Student: What surface does the binder cover? The target is a bacterial four-helix bundle protein, and the binder is an 82-residue minibinder.

Target: MVKVGSYEKIKAWQKAHLLALEVYLATRTFPKEEVFGLTSQLRRAAISIPTNIVEGYARQNQKVFGTFLDTAYASLVEVKYLLQFSFEIGYLGKSDFTRLESLADEVGKVLWVYMKEVKSDSRKQKAESP

Starting binder: MSEEVKRKFREVVKAVRSGASKKELERLLNELIDATKEAIKNSKGAEKKRYGKFLALVILLAMTVEMGESEEAKMVYIDAAE

Tutor: It covers a helical face and the target's N-terminal tail. The binder's helix 3 lies against the target's V2, V4, W13, P50, T51, V54 and E55, and helix 4 against H17, L21, Y24, R28 and I47. Every structure and binding outcome here is computed, with nothing measured. Each mutant is compared with the baseline, the best design so far. Edited residues are the binder's, and those they touch are the target's.

Student: Take N30→Q and I59→F. N30, in helix 2, grazes M1, while I59, in helix 3, packs against V2 and V54. Keep or toss?

Tutor: Toss; predicted binding worsens. Q30 makes no steady contact, and F59 keeps V54 but loses V2. The ring may fit less well between the two valines.

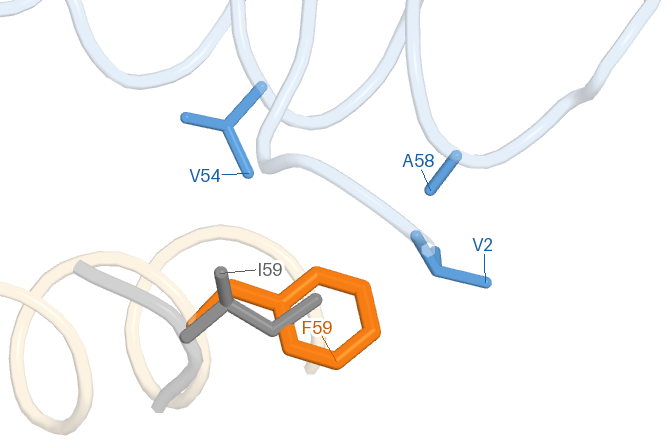
I59→F beside the target's V2, V54 and A58, with the old side chain gray, the new one orange and target residues blue. Each close-up shows one of several predicted models, with close polar atoms joined by dashes; the description keeps to bonds found in a majority of the models.

Student: L60 rests on P50, T51 and V54, and E69, in a loop, hydrogen-bonds to H17. Does binding survive L60→F with E69→W intact?

Tutor: No, it is predicted to weaken sharply, and no reliable bound arrangement emerges. Phenylalanine may crowd the leucine's site, and tryptophan cannot accept a hydrogen bond as glutamate does.

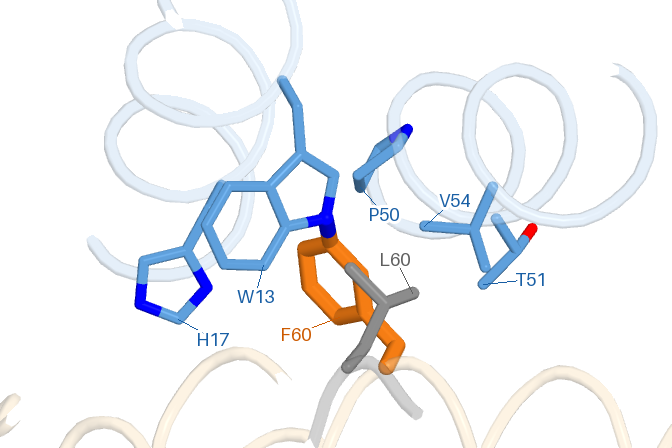
L60→F with the target's W13, P50, T51 and V54.

Student: In helix 4, V76 touches L21, Y24 and I47, and A80 touches I47. Should we expect V76→F with A80→I to improve things?

Tutor: No, expect a steep decline. The binder's placement becomes uncertain, perhaps because two enlarged side chains compete for room around I47.

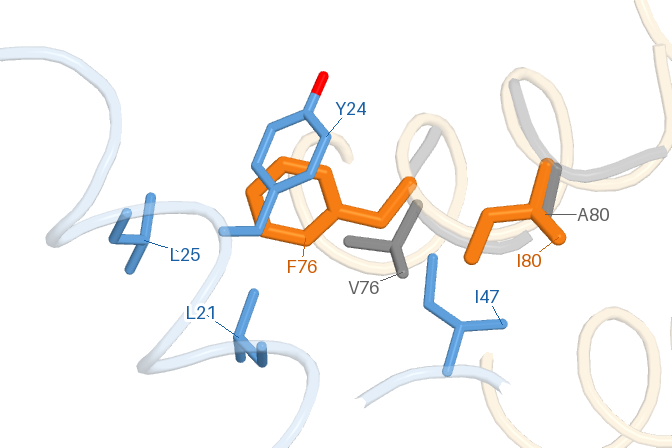
V76→F and A80→I overlaid on the baseline pose, near the target's L21, Y24 and I47.

Student: Is I59→V, A62→V, M63→A and E72→Q a gain-of-binding mutant? I59 touches V2 and V54, A62 has no steady partner, M63 meets V4 and W13, and E72 forms a salt bridge with R28.

Tutor: No, it loses much predicted binding and has no dependable pose. Shortening two hydrophobic contacts and neutralizing a salt bridge could each contribute.

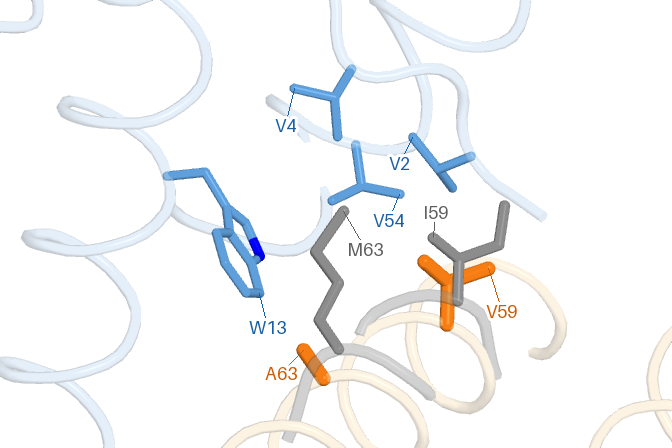
M63→A and I59→V with the target's V2, V4, W13 and V54.

Student: How would you classify L57→I with I59→E? L57 sits on T51, and I59 on V2 and V54.

Tutor: Affinity-reducing, as modelled. I57 only brushes T51, and E59 shifts to V4 and Y7. The binder's E26, N30 and D34 pick up the target's tail, but its E69 loses H17 and its V76 loses I47. A charge among hydrophobic neighbours may shift the whole fit.

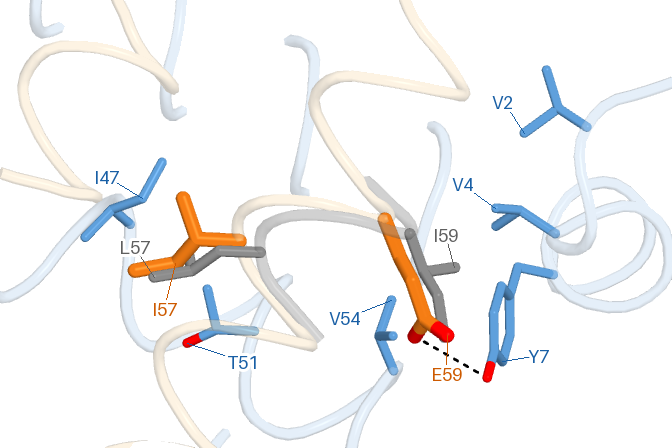
I59→E and L57→I with the target's V4, Y7, T51 and V54.

Student: E66 just grazes V2, and E69 bonds to H17. Keep or toss E66→D with E69→W?

Tutor: Toss; predicted binding falls far, without a trustworthy pose. Both mutants containing W69 behave this way, which suggests the bond to H17 matters.

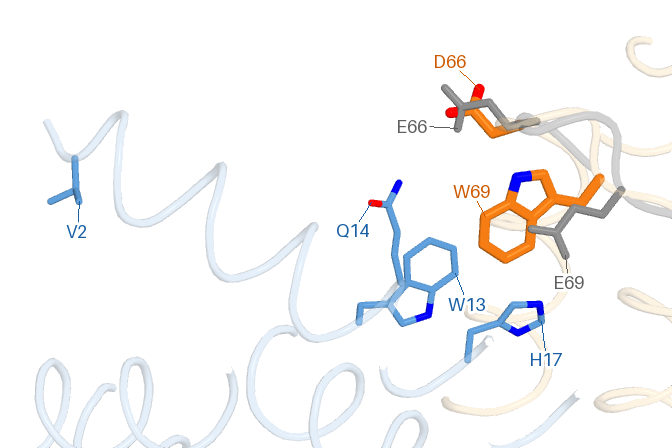
E69→W and E66→D with the target's V2, W13 and H17.

Student: E72 pairs with R28, and V76 contacts L21, Y24 and I47. Does binding survive E72→D with V76→L?

Tutor: Yes, and it is predicted to improve greatly, so this becomes the baseline. D72 keeps the salt bridge and adds L25, while L76 adds A20. Leucine probably fills the hydrophobic patch better and suits a helix more than valine, and the shorter acid may let the surfaces sit closer.

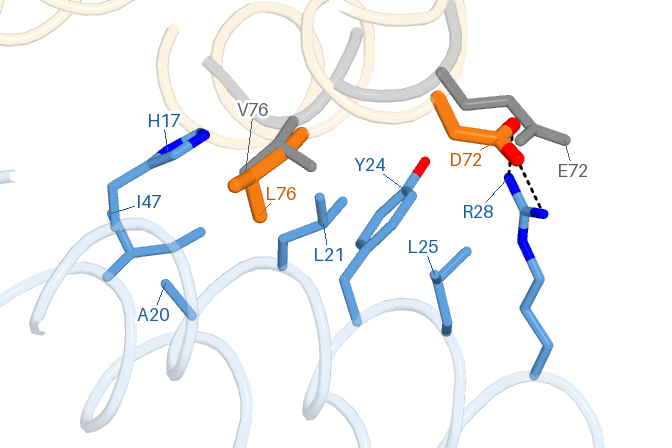
V76→L and E72→D with the target's A20, L21, Y24, L25, R28 and I47.

Student: At the end of helix 3, T64 brushes H17 and M67 lies on W13. Should T64→V with M67→R help?

Tutor: Yes, a large improvement is expected, and both edits join the baseline. V64 still brushes H17 and R67 still lies on W13, while the binder's I59 and M63 now reach Y7. Arginine can stack its charged tip on a tryptophan ring, which may help seat the helix, but the edits share the credit.

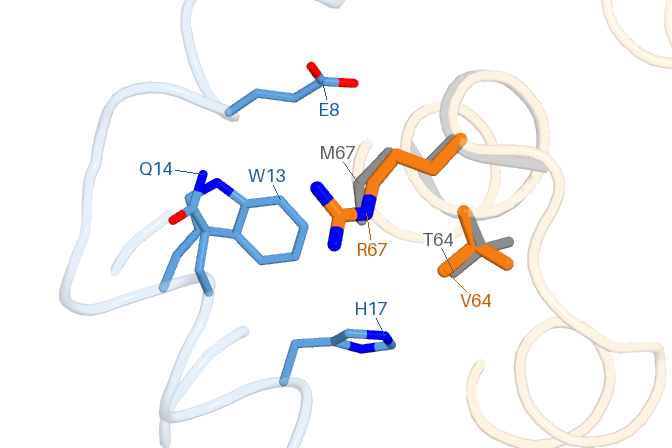
M67→R and T64→V with the target's E8, W13 and H17.

Student: A62 now touches V4, and L76 covers A20, L21, Y24 and I47. Does A62→M with L76→F gain binding?

Tutor: No, the predicted loss is large. Both keep their partners, and a few contacts form elsewhere, though the binder's K53 loses a backbone hydrogen bond with E55. The contacts don't really explain it; excess bulk is one possibility.

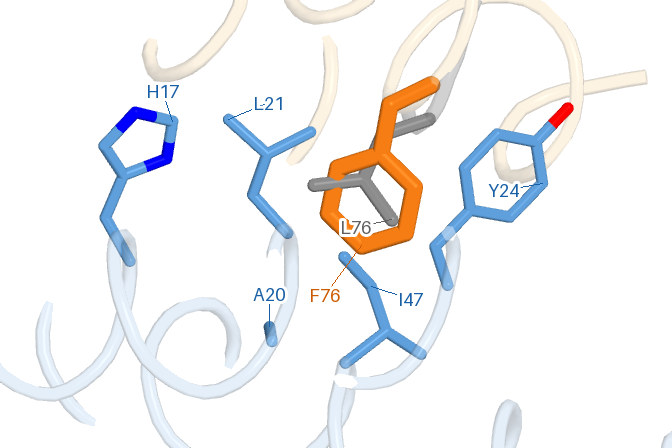
L76→F with the target's A20, L21, Y24 and I47.

Student: Classify I33→P with L60→F. I33, in helix 2, skims V2, and L60 now meets W13, P50, T51 and V54.

Tutor: Strongly affinity-reducing in the prediction. P33 has no steady contact. F60 keeps its partners, but the binder's K53, A56 and I59 lose E55, V54 and Y7 respectively. Proline may disrupt helix 2, and the ring may prop helix 3 away.

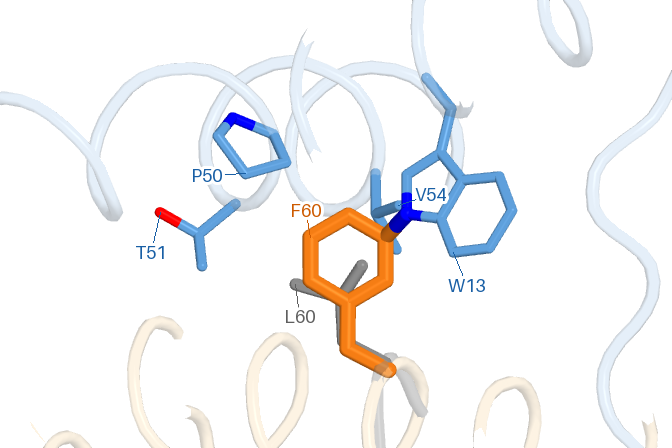
L60→F with the target's W13, P50, T51 and V54.

Student: M63 nestles among V4, Y7 and W13, and E69 holds H17. M63→R with E69→H: keep or toss?

Tutor: Toss; modelled binding is far worse, with no clear pose. Arginine likely brings an unwelcome charge into a hydrophobic site, while histidine removes the acid facing H17.

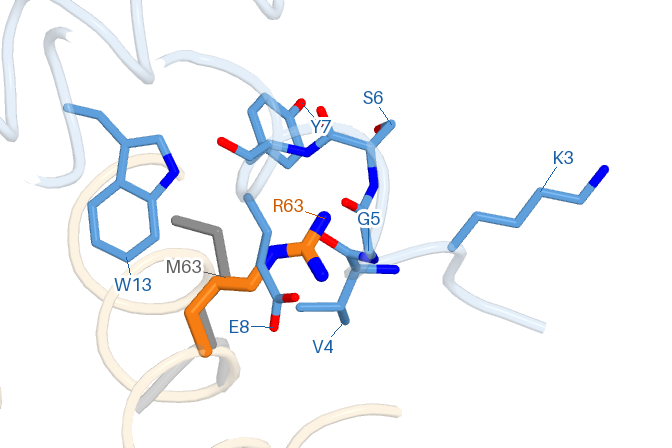
M63→R overlaid on the baseline pose, near the target's V4, Y7 and W13.

Student: Does binding survive I33→Y, M63→F, D72→Y and D79→R? I33 skims V2, M63 touches V4, Y7 and W13, D72 meets L25 and R28, and D79 hydrogen-bonds to Y24.

Tutor: No, the prediction is much weaker. Y33 finds no steady partner, and both F63 and the binder's I59 lose Y7. R79 still bonds to Y24, but Y72 merely leans on R28. Losing the salt bridge and the Y7 packing plausibly accounts for it.

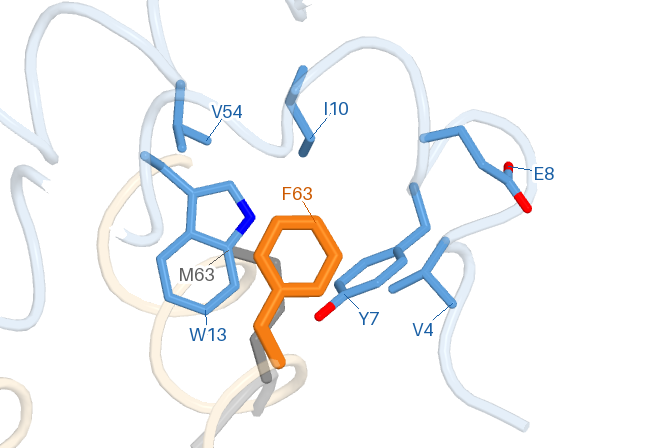
M63→F with the target's V4, Y7 and W13.

Student: R67 lies on W13, and D72 engages L25 and R28. Should we expect improvement from R67→L with D72→Q?

Tutor: No, expect a marked decline. L67 still touches W13, but Q72 only grazes L21, L25 and R28, and the binder's K53 lets go of E55. An amide cannot make the salt bridge, and leucine cannot stack as arginine might.

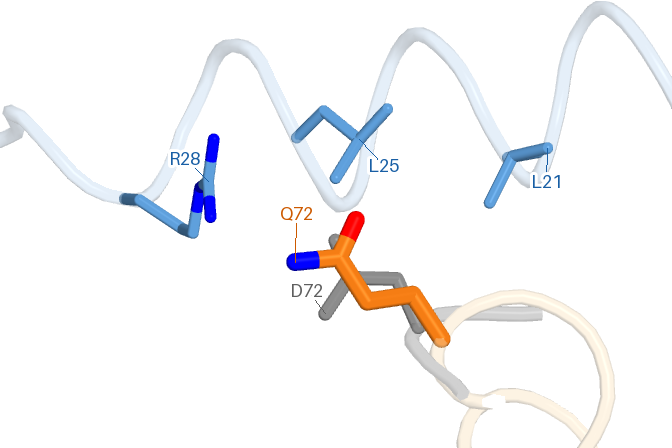
D72→Q with the target's L21, L25 and R28.

Student: N30 now rests against V2, and A73, in helix 4, against L21. Is N30→W with A73→L a gain?

Tutor: No, predicted binding drops heavily, and the pose is unresolved. Alanine may mark a tight approach to L21, or tryptophan may crowd the tail.

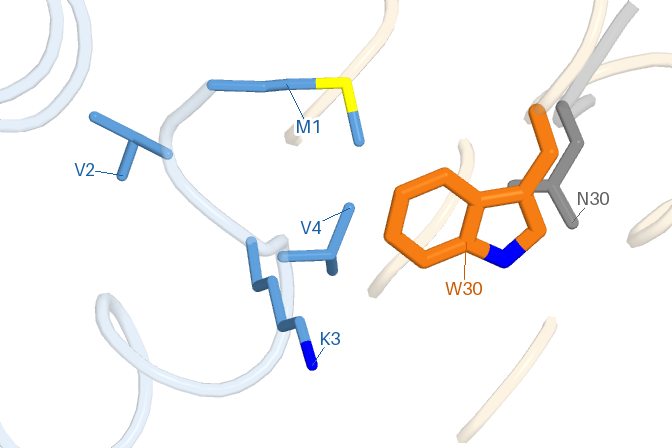
N30→W with the target's M1, V2, K3 and V4.

Student: Classify K53→N with A56→K. Early in helix 3, K53 makes its backbone hydrogen bond with E55, and A56 packs against V54 and E55.

Tutor: Predicted to reduce affinity substantially. N53 has no steady contact. K56 touches T51 and gains a salt bridge with E55, but leaves V54; the binder's L57 loses T51, and its I59 loses Y7 and V54. The new charge pair apparently cannot repay the lost packing.

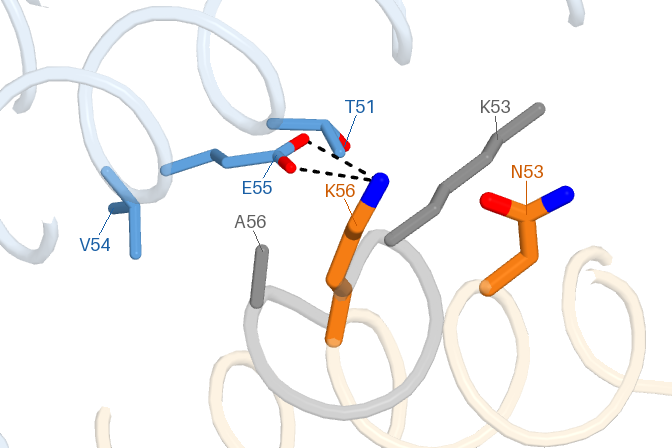
A56→K and K53→N with the target's T51, V54 and E55.

Student: G52 skims E55, and A56 sits against V54 and E55. Keep or toss G52→K with A56→F?

Tutor: Toss; computed binding worsens greatly. K52 finds no steady partner, and F56 trades V54 for A58. Again the binder's K53, L57 and I59 lose E55, T51 and V54, suggesting that bulk at 56 wedges the helix away.

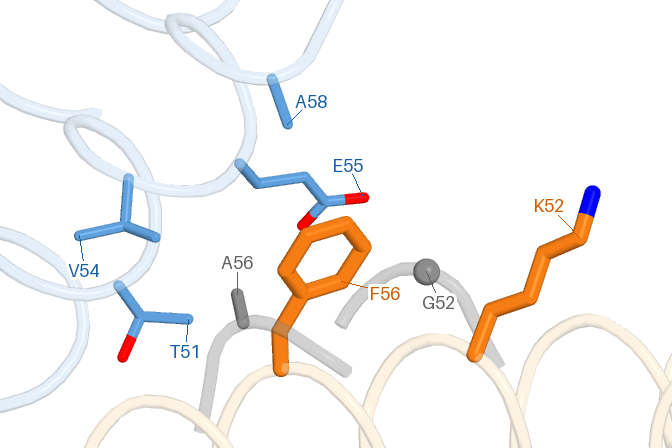
A56→F and G52→K with the target's T51, V54, E55 and A58.

Student: Does binding survive G52→R, A62→G, M63→L and D79→E? G52 skims E55, A62 touches V4, M63 meets V4, Y7 and W13, and D79 bonds to Y24.

Tutor: Yes, and it is predicted to improve, so all four enter the baseline. L63 keeps all three partners, and E79 adds packing to its bond with Y24. G62 only grazes the tail, perhaps making room, since the binder's N30 gains K3 and its E66 bonds to V2's backbone. R52 rests on R59 despite their like charges, and the binder's K53 loses E55, so not every edit need be helping.

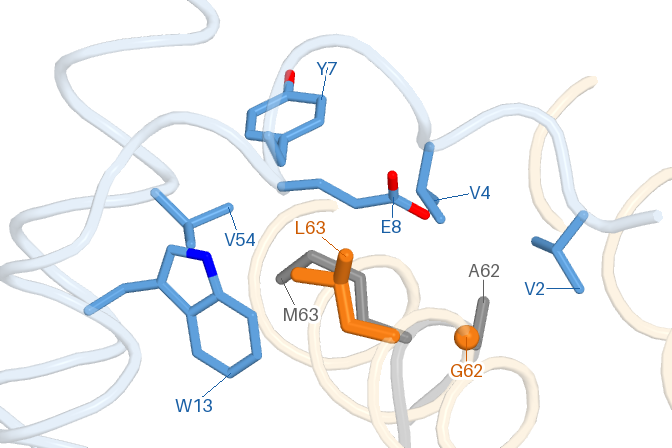
M63→L and A62→G with the target's V2, V4, Y7 and W13.

Student: Should L57→I, L63→V, L76→R and E79→I improve the binder? L57 touches T51; L63 meets V4, Y7 and W13; L76 covers A20, L21, Y24 and I47; and E79 bonds to Y24.

Tutor: No, expect a severe decline, with no convincing pose. R76 would put charge into a hydrophobic patch, V63 has less reach, and I79 cannot make the hydrogen bond.

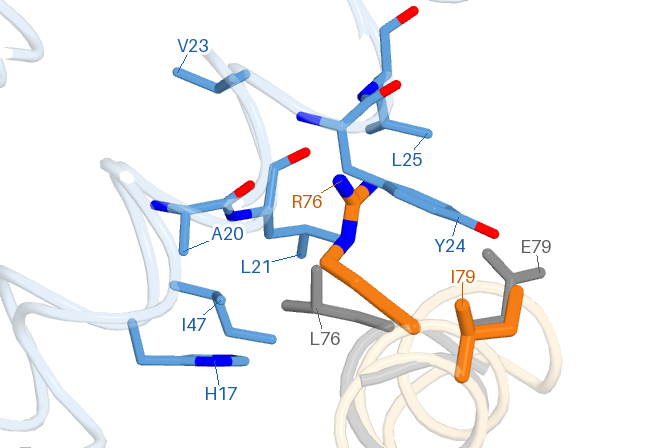
L76→R and E79→I overlaid on the baseline pose, near the target's A20, L21, Y24 and I47.

Student: Is R52→Q, A56→M, E66→Q and E79→R a gain-of-binding mutant? R52 rests on R59, A56 on V54 and E55, E66 engages M1 and V2, and E79 holds Y24.

Tutor: No, it loses much predicted binding, and its placement is unsettled. Methionine fits the pattern of crowding at 56, though removing two acids could also matter.

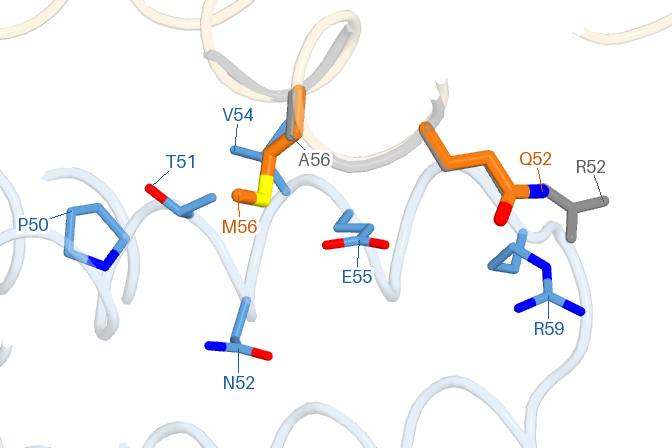
A56→M and R52→Q overlaid on the baseline pose, near the target's V54, E55 and R59.

Student: Which design comes out best overall?

Tutor: The one carrying G52→R, A62→G, M63→L, T64→V, M67→R, E72→D, V76→L and D79→E. It is predicted to bind far better than the start, with a confidently modelled interface.

Final binder: MSEEVKRKFREVVKAVRSGASKKELERLLNELIDATKEAIKNSKGAEKKRYRKFLALVILLGLVVERGESEDAKMLYIEAAE

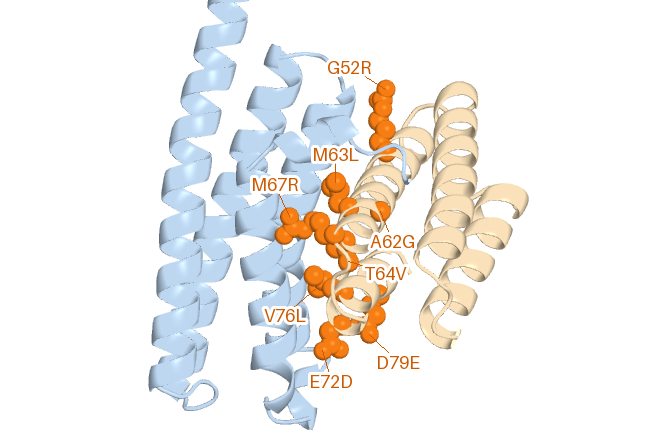
The final complex, with the target pale blue, the binder pale orange and side chains that differ from the start as orange spheres.

Student: So what does this target want from a binder?

Tutor: The predictions favor medium-sized aliphatic side chains at the centre: the binder's I59, L60 and L63 against the target's V4, Y7, W13 and V54, its L57 on T51, and its L76 among A20, L21, Y24 and I47. They favor alanine at 56, 73 and 80, where space seems tight.

Around that core, they favor binder acids at 69 for H17, 72 for R28 and 79 for Y24, with arginine at 67 on W13. The binder's E26, N30, D34 and E66 supply polar contacts to the target's tail.

They disfavor aromatic rings at 59, 60, 63 or 76, charges within the hydrophobic patches, bulk at 56, and losing the acid at 69 or 72. Every mutant combines edits, so each single-position preference remains an inference.